Nanobody mutations against a DUF1488 domain-containing protein

The target was a DUF1488 domain-containing protein: MPLTSGRFIGHEQDRGIIQFSMHDGAKEIPCAISTSAMDDLERGPQTRPEHREAQFTRLRDRIETRAASKYSACEFEGTPPGIVLRSIDFRG

The starting nanobody, numbered sequentially along its chain, was: QLQLVESGGGLVQAGGSMRLSCAASRNIITYVMGWHRQAPGKQRELVAKIILSTTEYADSVKGRFTISRDNTKNTVYLQMNSLKVEDTAVYYCAAERWFSGEVYWGQGTQVTVSS

Predicted starting complex, target first:
């Protein structure tokens, strides 16, 4: 079964990442996306920290689709294993 | 700098229960939170950890211990039931950034289980 939507978790401002989750059935999978990747997807100026959750929400479908594809390809990072998205993941 | 302070330890009879708390100095929602313990003369070992809705336990505590957290209070708990003398140790709270390996430790709280 493919991954299904999860929830926004938080912004790690010092590392420039947004953490979110997705589900593989009952299992909640940890995920992250760089804030630079989100800015690149919108092709706009650097988004202010207080607007990062709204930005994630606008991009959610694209973010989750890419996370699901990396999950299916077993491209895991971290402990426990999860999915990390960066700008390179959206090129091509 | 993330600071962690454990509380709730003390003396308890075997078969008893005890709840440990770990208060964090800032939001912990993005961290892997865990409890470790170190008995005298032994190396520190993982007891339990939690990330999102996923928990993991050492085999020696499965079914007896439960880890939980309240992100609105920046607090992690360890509920310890059916305590055994071999559970005697200093219990440490830990916070780990999920995919960086960086770990922050508390000062520990003593749990002593008497027969």
């Amino acid at each position: 079964m493919p991954l299904t939507s999860g929830r926004f978790i938080g912004h790690e401002q010092d590392r420039g990442i947004i953490q979110f989750s997705m589900h593989d059935g009952a299992k909640e999978i940890p995920c992250a996306i760089s804030t630079s990747a989100m800015d690149d997807l919108e092709r706009g100026p650097q988004t202010r920290p207080e607007h990062r959750e709204a930005q994630f929400t606008r991009l959610r479908d694209r973010i989750e689709t890419r996370a699901a594809s990396k999950y299916s390809a077993c491209e895991f990072e971290g402990t426990p294993p999860g999915i990390v998205l960066r700008s390179i993941d959206f090129r091509g | 700098q993330l600071q962690l302070v454990e509380s709730g330890g003390g003396l308890v009879q075997a078969g008893g229960s005890m709840r440990l708390s770990c208060a964090a100095s800032r939001n912990i929602i993005t961290y892997v939170m865990g409890w470790h313990r170190q008995a005298p003369g032994k190396q520190r070992e993982l007891v339990a950890k939690i990330i999102l809705s996923t928990t993991e336990y050492a085999d020696s505590v499965k079914g007896r211990f439960t880890i939980s957290r309240d992100n609105t209070k920046n607090t992690v708990y360890l509920q310890m039931n059916s305590l055994k003398v071999e559970d005697t140790a200093v219990y440490y709270c830990a916070a780990e950034r999920w995919f960086s390996g960086e770990v922050y430790w508390g000062q520990g709280t003593q749990v002593t289980v008497s027969s």

All structures were computer models, and all effects on binding were predicted from them rather than measured.

Round 1. Lysine in place of Phe99, in the binder's CDR3, was expected to leave affinity about the same. The phenylalanine had rested against target Arg15, Ile17, Ala32 and Val84. Lysine kept the Val84 contact but turned toward target Gly78 and Glu77, forming a salt bridge with the latter near the like charge of Arg86. The bridge may have offset the lost packing. The mutation was not kept.

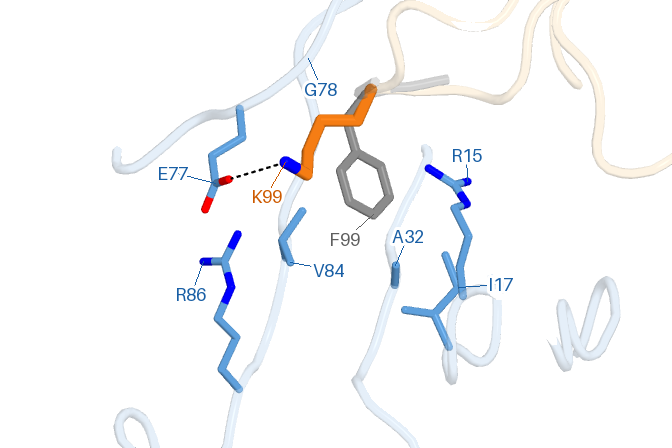
Lysine (orange) in place of binder Phe99 (gray), with target residues including Arg15, Glu77, Val84 and Arg86 in blue. Each close-up shows one of several predicted models, with close polar atoms joined by dashes; the discussion ignores those that don't recur across predictions.

Round 2. Asparagine in place of Leu52 in CDR2, together with tyrosine in place of Arg97 in CDR3, was expected to reduce affinity. The leucine had lain against target Ile9, Glu28 and Pro30, and the arginine had formed salt bridges with target Glu12 and Asp14. The variant could not be placed reliably on the target, and neither mutation could be blamed alone.

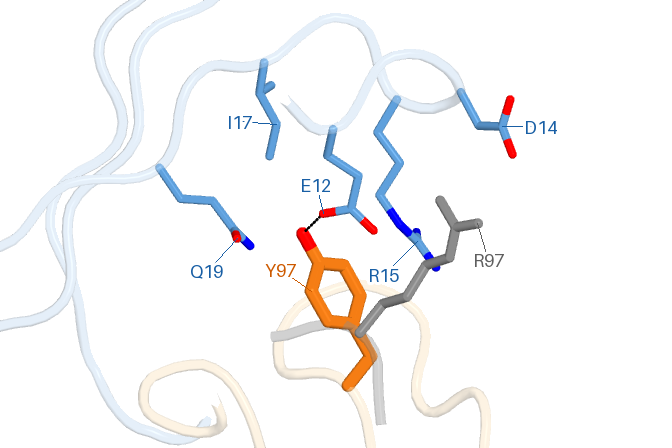
Tyrosine in place of binder Arg97, shown with target Glu12, Asp14 and Arg15.

Round 3. With histidine in place of Phe99, predicted affinity hardly moved. Like lysine, histidine left target Arg15, Ile17 and Ala32 and settled against Glu77, Gly78 and Val84. Its hydrogen bond to Glu77 suggested another even trade of nonpolar contact for polar contact. The starting design remained the best so far.

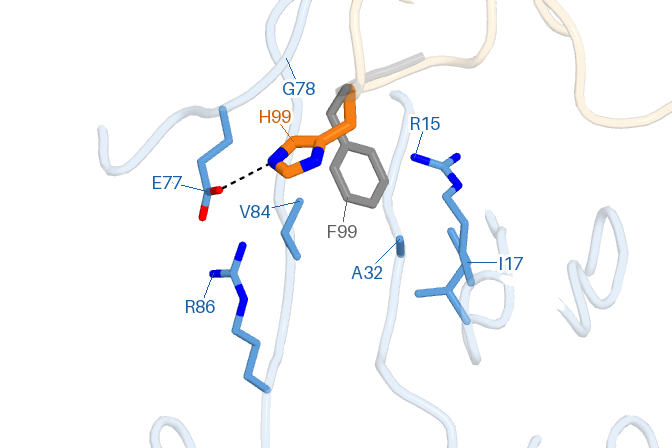
Histidine in place of binder Phe99, with target Ile17, Ala32, Glu77, Gly78 and Val84.

Round 4. Aspartate in place of Leu52 was expected to reduce affinity sharply. No dependable model of the complex emerged, so any explanation rested on the leucine's contacts. A short, charged side chain would probably cover target Ile9 and Pro30 poorly, and it could also be repelled by target Glu28.

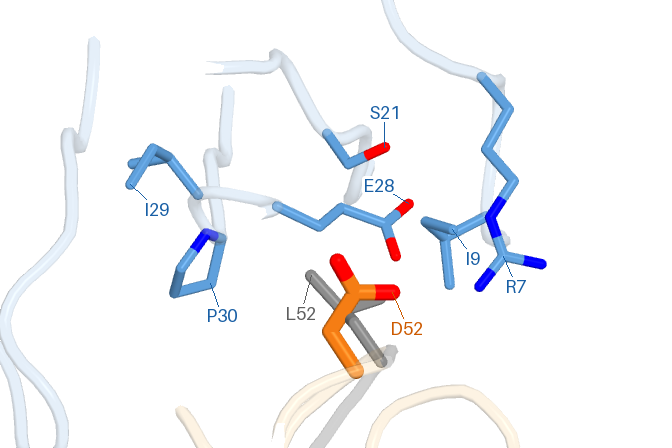
Aspartate in place of binder Leu52, overlaid on the earlier design's pose beside target Ile9, Glu28 and Pro30.

Round 5. Asparagine in place of Thr30, in CDR1, made little difference to expected affinity. Threonine had touched target Gly10, Glu12 and Gln19, with a backbone hydrogen bond to Gln19, whereas asparagine hydrogen-bonded to Glu12. Elsewhere, binder Val32 gained contact with target Pro80, and binder Ser53 lost a hydrogen bond to target Glu28. Gains and losses apparently balanced, and Thr30 stayed.

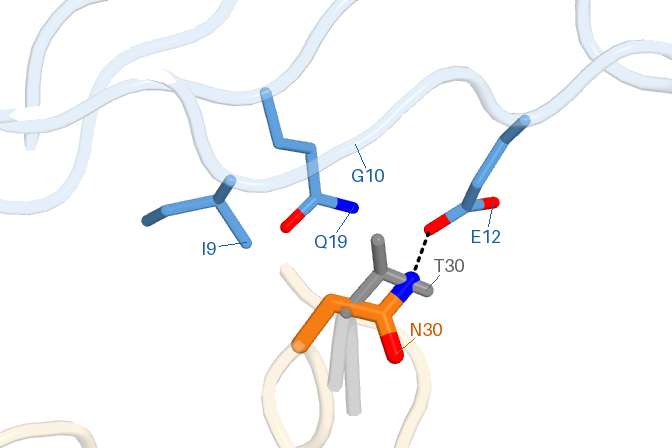
Asparagine in place of binder Thr30, with target Ile9, Gly10, Glu12 and Gln19.

Round 6. In CDR2, asparagine in place of Thr54 was expected to enhance affinity. Threonine had only grazed target Glu28, but asparagine formed a hydrogen bond to that residue's backbone. Its amide reaches farther than a threonine hydroxyl, which plausibly put a nearly idle position to use. The backbone of binder Phe99 also gained a hydrogen bond to target Arg15. This variant became the best design so far.

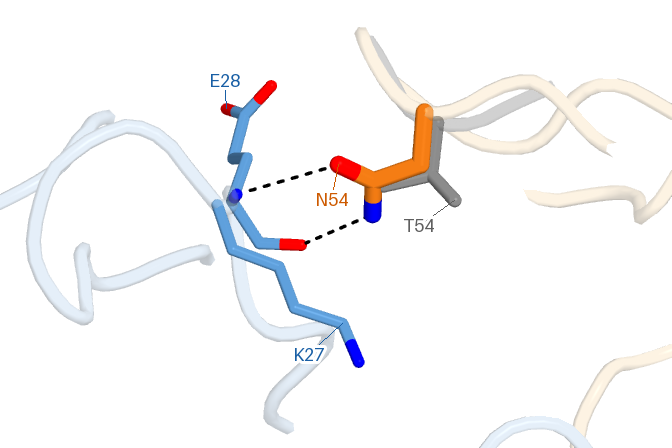
Asparagine in place of binder Thr54, beside target Lys27 and Glu28.

Round 7. Glutamate in place of Arg97 lowered the predicted affinity. Arginine had paired with target Glu12 and Asp14 while lying close to the positive Arg15. Glutamate bridged to Arg15 instead, giving up the acidic partners, and among other shifts binder Leu52 lost contact with target Ile9. This patch of mixed charge seemed to prefer a positive partner despite its own arginine.

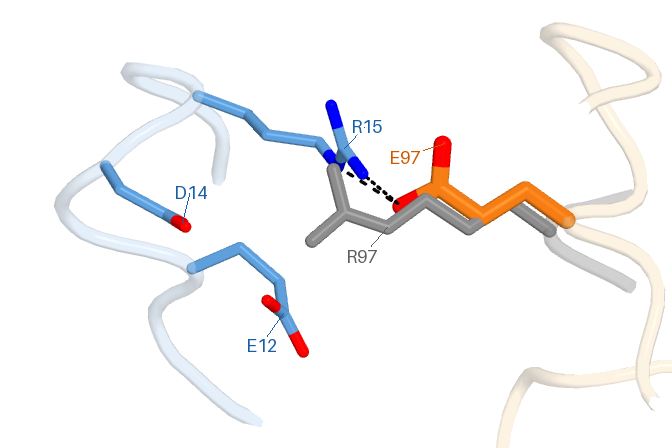
Glutamate in place of binder Arg97, with target Glu12, Asp14 and Arg15.

Round 8. Tyrosine in place of Asn54 and glutamate in place of Phe99 were together expected to reduce affinity. Tyrosine leaned on target Pro80 and made no hydrogen bond to the Glu28 backbone. Glutamate formed a salt bridge with target Arg15, but it approached the like charge of Glu12 and abandoned Ile17, Ala32 and Val84. Binder Ser53 also lost a hydrogen bond to target Glu28. Either mutation could have caused the decline.

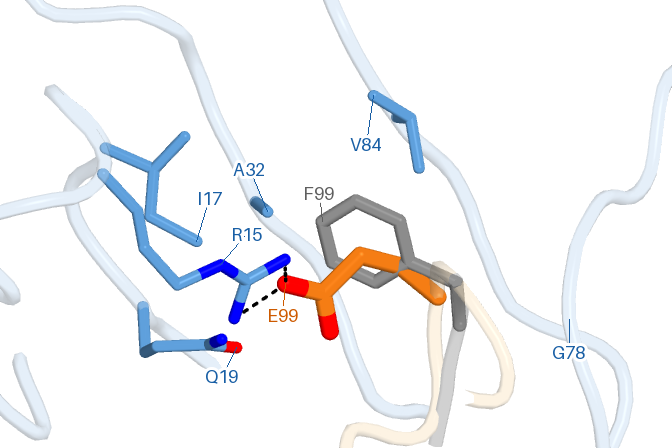
Glutamate in place of binder Phe99, with target Arg15, Ile17, Ala32 and Val84.

Round 9. Tyrosine in place of Phe99 was expected to have no appreciable effect on affinity. The ring still met target Arg15, Ile17 and Val84, although the Ala32 contact and the backbone hydrogen bond to Arg15 disappeared. Binder Thr30 gained a backbone hydrogen bond to target Gln19. The added hydroxyl appeared to offer no net benefit, and phenylalanine was retained.

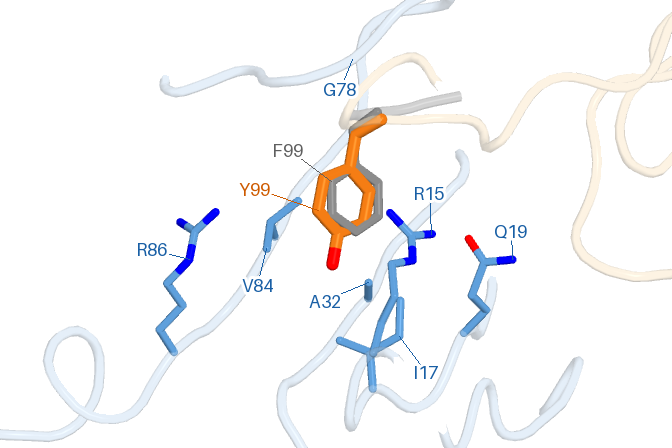
Tyrosine in place of binder Phe99, with target Arg15, Ile17, Gln19 and Val84.

Round 10. Methionine in place of Trp98, in CDR3, was expected to enhance affinity. Tryptophan had covered target Pro30, Cys31, Gly78, Gly82 and Val84, hydrogen-bonding to Gln19 and, backbone to backbone, to Thr79. Methionine merely touched Gln19 and made a backbone hydrogen bond to Arg15. However, the neighboring binder Phe99 left target Arg15 and took over most of the tryptophan's site, including the bond to Thr79. The loop may have fitted better this way, a reminder to look beyond the mutated residue. Met98 was carried forward with Asn54.

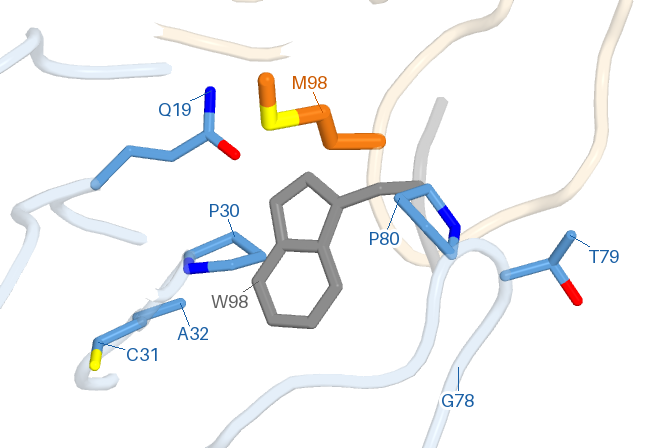
Methionine in place of binder Trp98, with target Gln19, Pro30, Cys31 and Thr79.

Round 11. With arginine in place of Ser53 in CDR2, affinity was expected to fall. Serine had hydrogen-bonded to target Glu28 through both backbone and side chain. Arginine kept the backbone bond but formed no salt bridge with Glu28, and it lay against target Arg7. Losing the hydroxyl's bond and bringing positive charges together probably both counted against it.

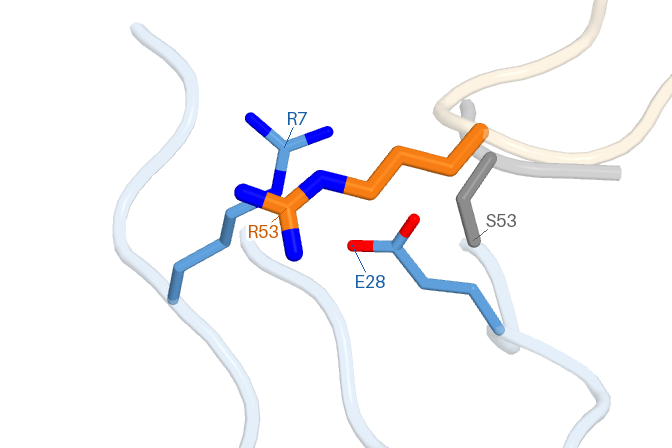
Arginine in place of binder Ser53, beside target Arg7 and Glu28.

Round 12. Tryptophan in place of Asn54, combined with tyrosine in place of Phe99, was expected to reduce affinity greatly. Tryptophan exchanged the hydrogen bond to the target's Glu28 backbone for contact with Pro80. Tyrosine held on to target Ala32 and Val84 but shifted toward Glu77 and Gly78, losing Gln19, Pro30, Cys31, Gly82 and the backbone bond to Thr79. Tyrosine had been tolerated in round 9, before position 99 moved, but its share of this loss could not be separated from tryptophan's.

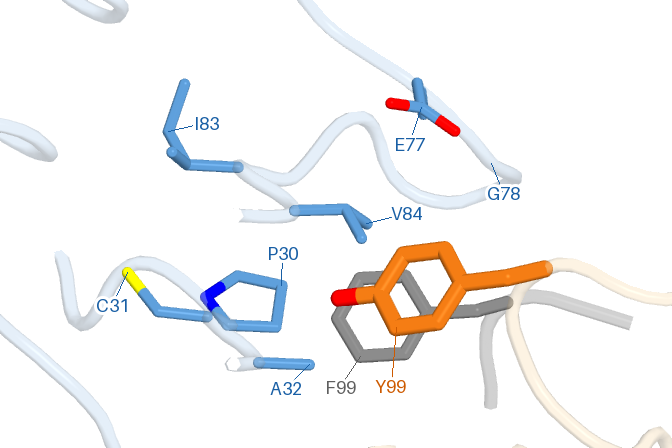
Tyrosine in place of binder Phe99, with target Pro30, Ala32, Glu77, Gly78 and Val84.

Round 13. Aspartate in place of Ser53 and tyrosine in place of Arg97 brought a large drop in expected affinity. The modelling gave no trustworthy arrangement of the complex. Aspartate might have been repelled by target Glu28, and neutral tyrosine could not replace the salt bridges to target Glu12 and Asp14, but both explanations were inferred from the old contacts.

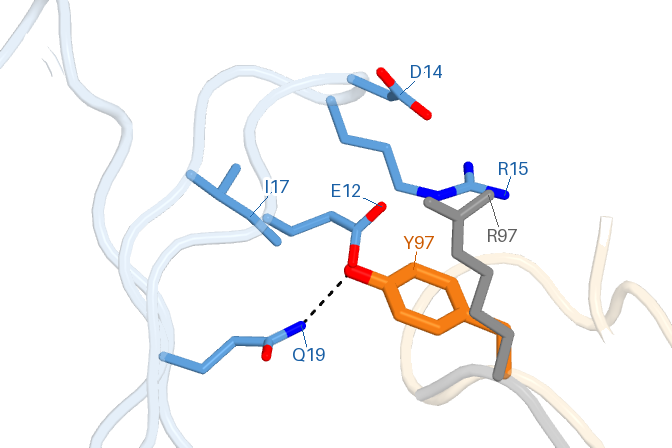
Tyrosine in place of binder Arg97, with target Glu12, Asp14, Arg15, Ile17 and Gln19.

Round 14. Threonine in place of both Ser53 and Asn54 was expected to reduce affinity. Binder Thr53 preserved serine's hydrogen bonds to target Glu28, while Thr54 made no lasting contact with the target. Losing asparagine's bond to the Glu28 backbone was the likelier cause, in agreement with round 6, although Thr53 was never tested alone.

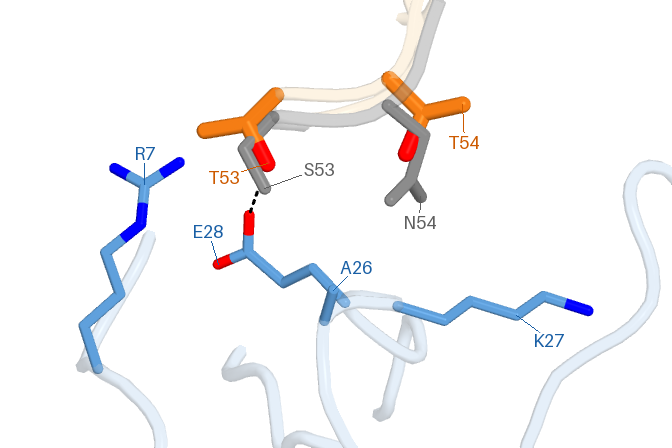
Threonines in place of binder Ser53 and Asn54, with target Arg7, Ala26, Lys27 and Glu28.

Round 15. Glutamate in place of Met98 was expected to reduce affinity substantially. It kept the backbone hydrogen bond to target Arg15 and replaced packing against Gln19 with a hydrogen bond, while binder Phe99 lost its own contact with Gln19. These modest changes did not explain so large a loss. One possibility was the cost of partly removing a carboxylate from water.

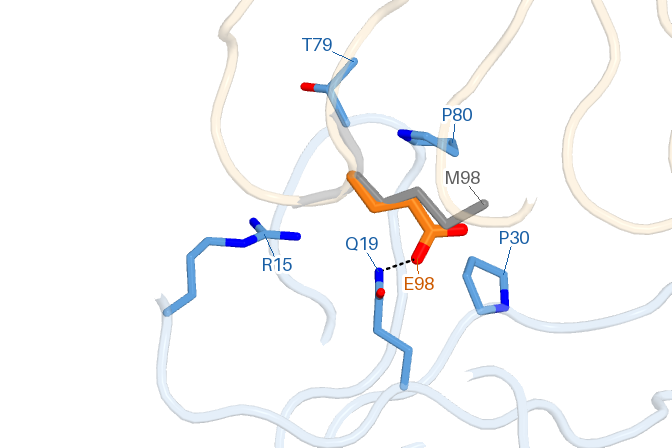
Glutamate in place of binder Met98, with target Arg15, Gln19, Pro30 and Pro80.

Round 16. Arginine in place of Ile29 in CDR1 and threonine in place of Glu96 in CDR3 were jointly expected to enhance affinity. Arginine, whose long stem can cover nonpolar surface, settled against target Ile9, which isoleucine had only brushed. Threonine touched target Thr79 more lightly than glutamate had. Binder Met98 also gained contact with target Pro30 and Pro80, and binder Thr30 with target Glu12. Neither mutation could be credited alone, and both joined the best design so far.

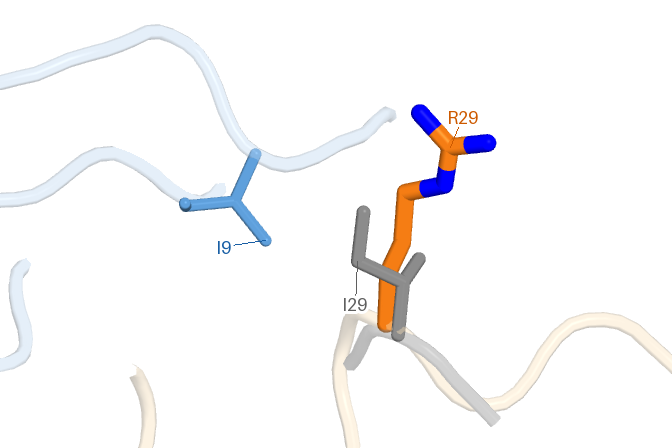
Arginine in place of binder Ile29, beside target Ile9.

Round 17. With aspartate in place of both Leu52 and Ser53, predicted affinity fell steeply. Each aspartate formed a salt bridge with target Arg7. However, binder Asp52 lost contact with target Pro30 and sat near the negative Glu28, and binder Asp53 lacked serine's hydrogen bonds to that residue. The new bridges apparently could not repay these losses, consistent with the result for Asp52 alone in round 4.

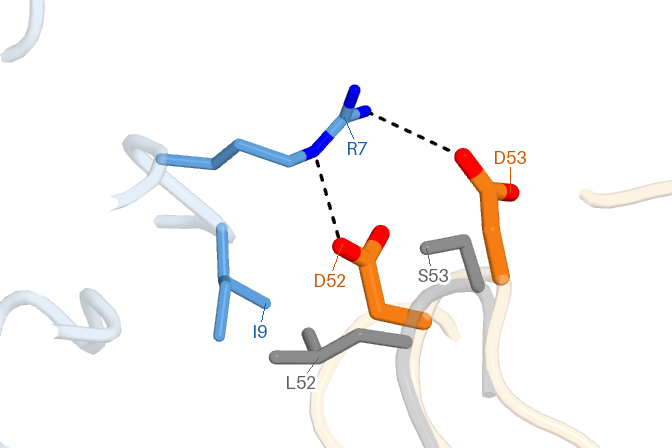
Aspartates in place of binder Leu52 and Ser53, with target Arg7 and Ile9 and the old binder overlaid on the new pose.

Round 18. Methionine in place of Phe99 was expected to reduce affinity. It retained contact with target Ala32 and Val84 and the backbone bond to Thr79, but no longer reached Gln19, Pro30, Cys31 or Gly82. Binder Gly101 also lost its backbone bond to target Thr79, and binder Thr30 its backbone bond to target Gln19. A slim, flexible chain seemed to fill this site less well than the flat ring, and Phe99 stayed.

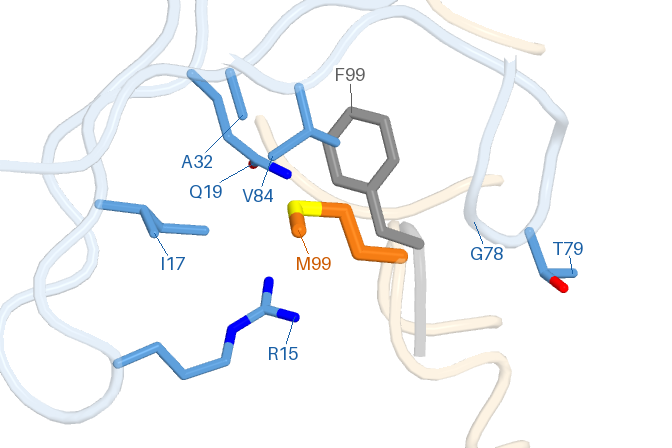
Methionine in place of binder Phe99, with target Gln19, Ala32, Thr79 and Val84.

The best design overall came from round 16 and was expected to have much higher affinity than the start. It carried arginine in place of Ile29, asparagine in place of Thr54, threonine in place of Glu96 and methionine in place of Trp98.

Its sequence was: QLQLVESGGGLVQAGGSMRLSCAASRNIRTYVMGWHRQAPGKQRELVAKIILSNTEYADSVKGRFTISRDNTKNTVYLQMNSLKVEDTAVYYCAATRMFSGEVYWGQGTQVTVSS

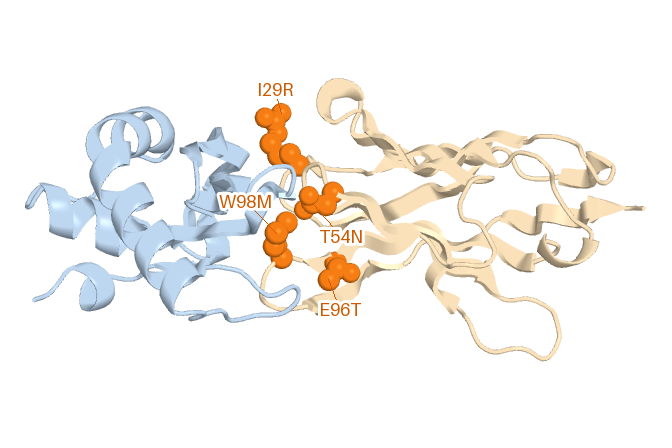
The whole final complex, with the target in pale blue, the binder in pale orange and the side chains that differ from the start as orange spheres.

Against this target, the predictions favored nonpolar packing flanked by well-matched polar contacts. In CDR3, they favored a positive arginine at 97 for target Glu12 and Asp14, a flexible, nonpolar methionine at 98, and phenylalanine at 99 over target Pro30, Cys31, Ala32 and Val84, with the loop's backbone bonded to target Thr79. Position 99 accepted several side chains beside Trp98, but appeared more selective beside Met98.

In CDR2, they favored a hydrophobic leucine at 52 against target Ile9 and Pro30, a small hydroxyl-bearing residue at 53 for the side chain of target Glu28, and asparagine at 54 for its backbone. In CDR1, Thr30 supplied polar contacts with target Glu12 and Gln19, while binder Arg29, lying against target Ile9, was favored in combination with Thr96.

The predictions argued against acidic residues at binder positions 52, 97 and 98, and against arginine at 53. Aspartate at 53, bulky aromatics at 54 and tyrosine at 97 also fared poorly, though only paired mutations tested them. No new salt bridge raised predicted affinity when it came at the cost of established contacts.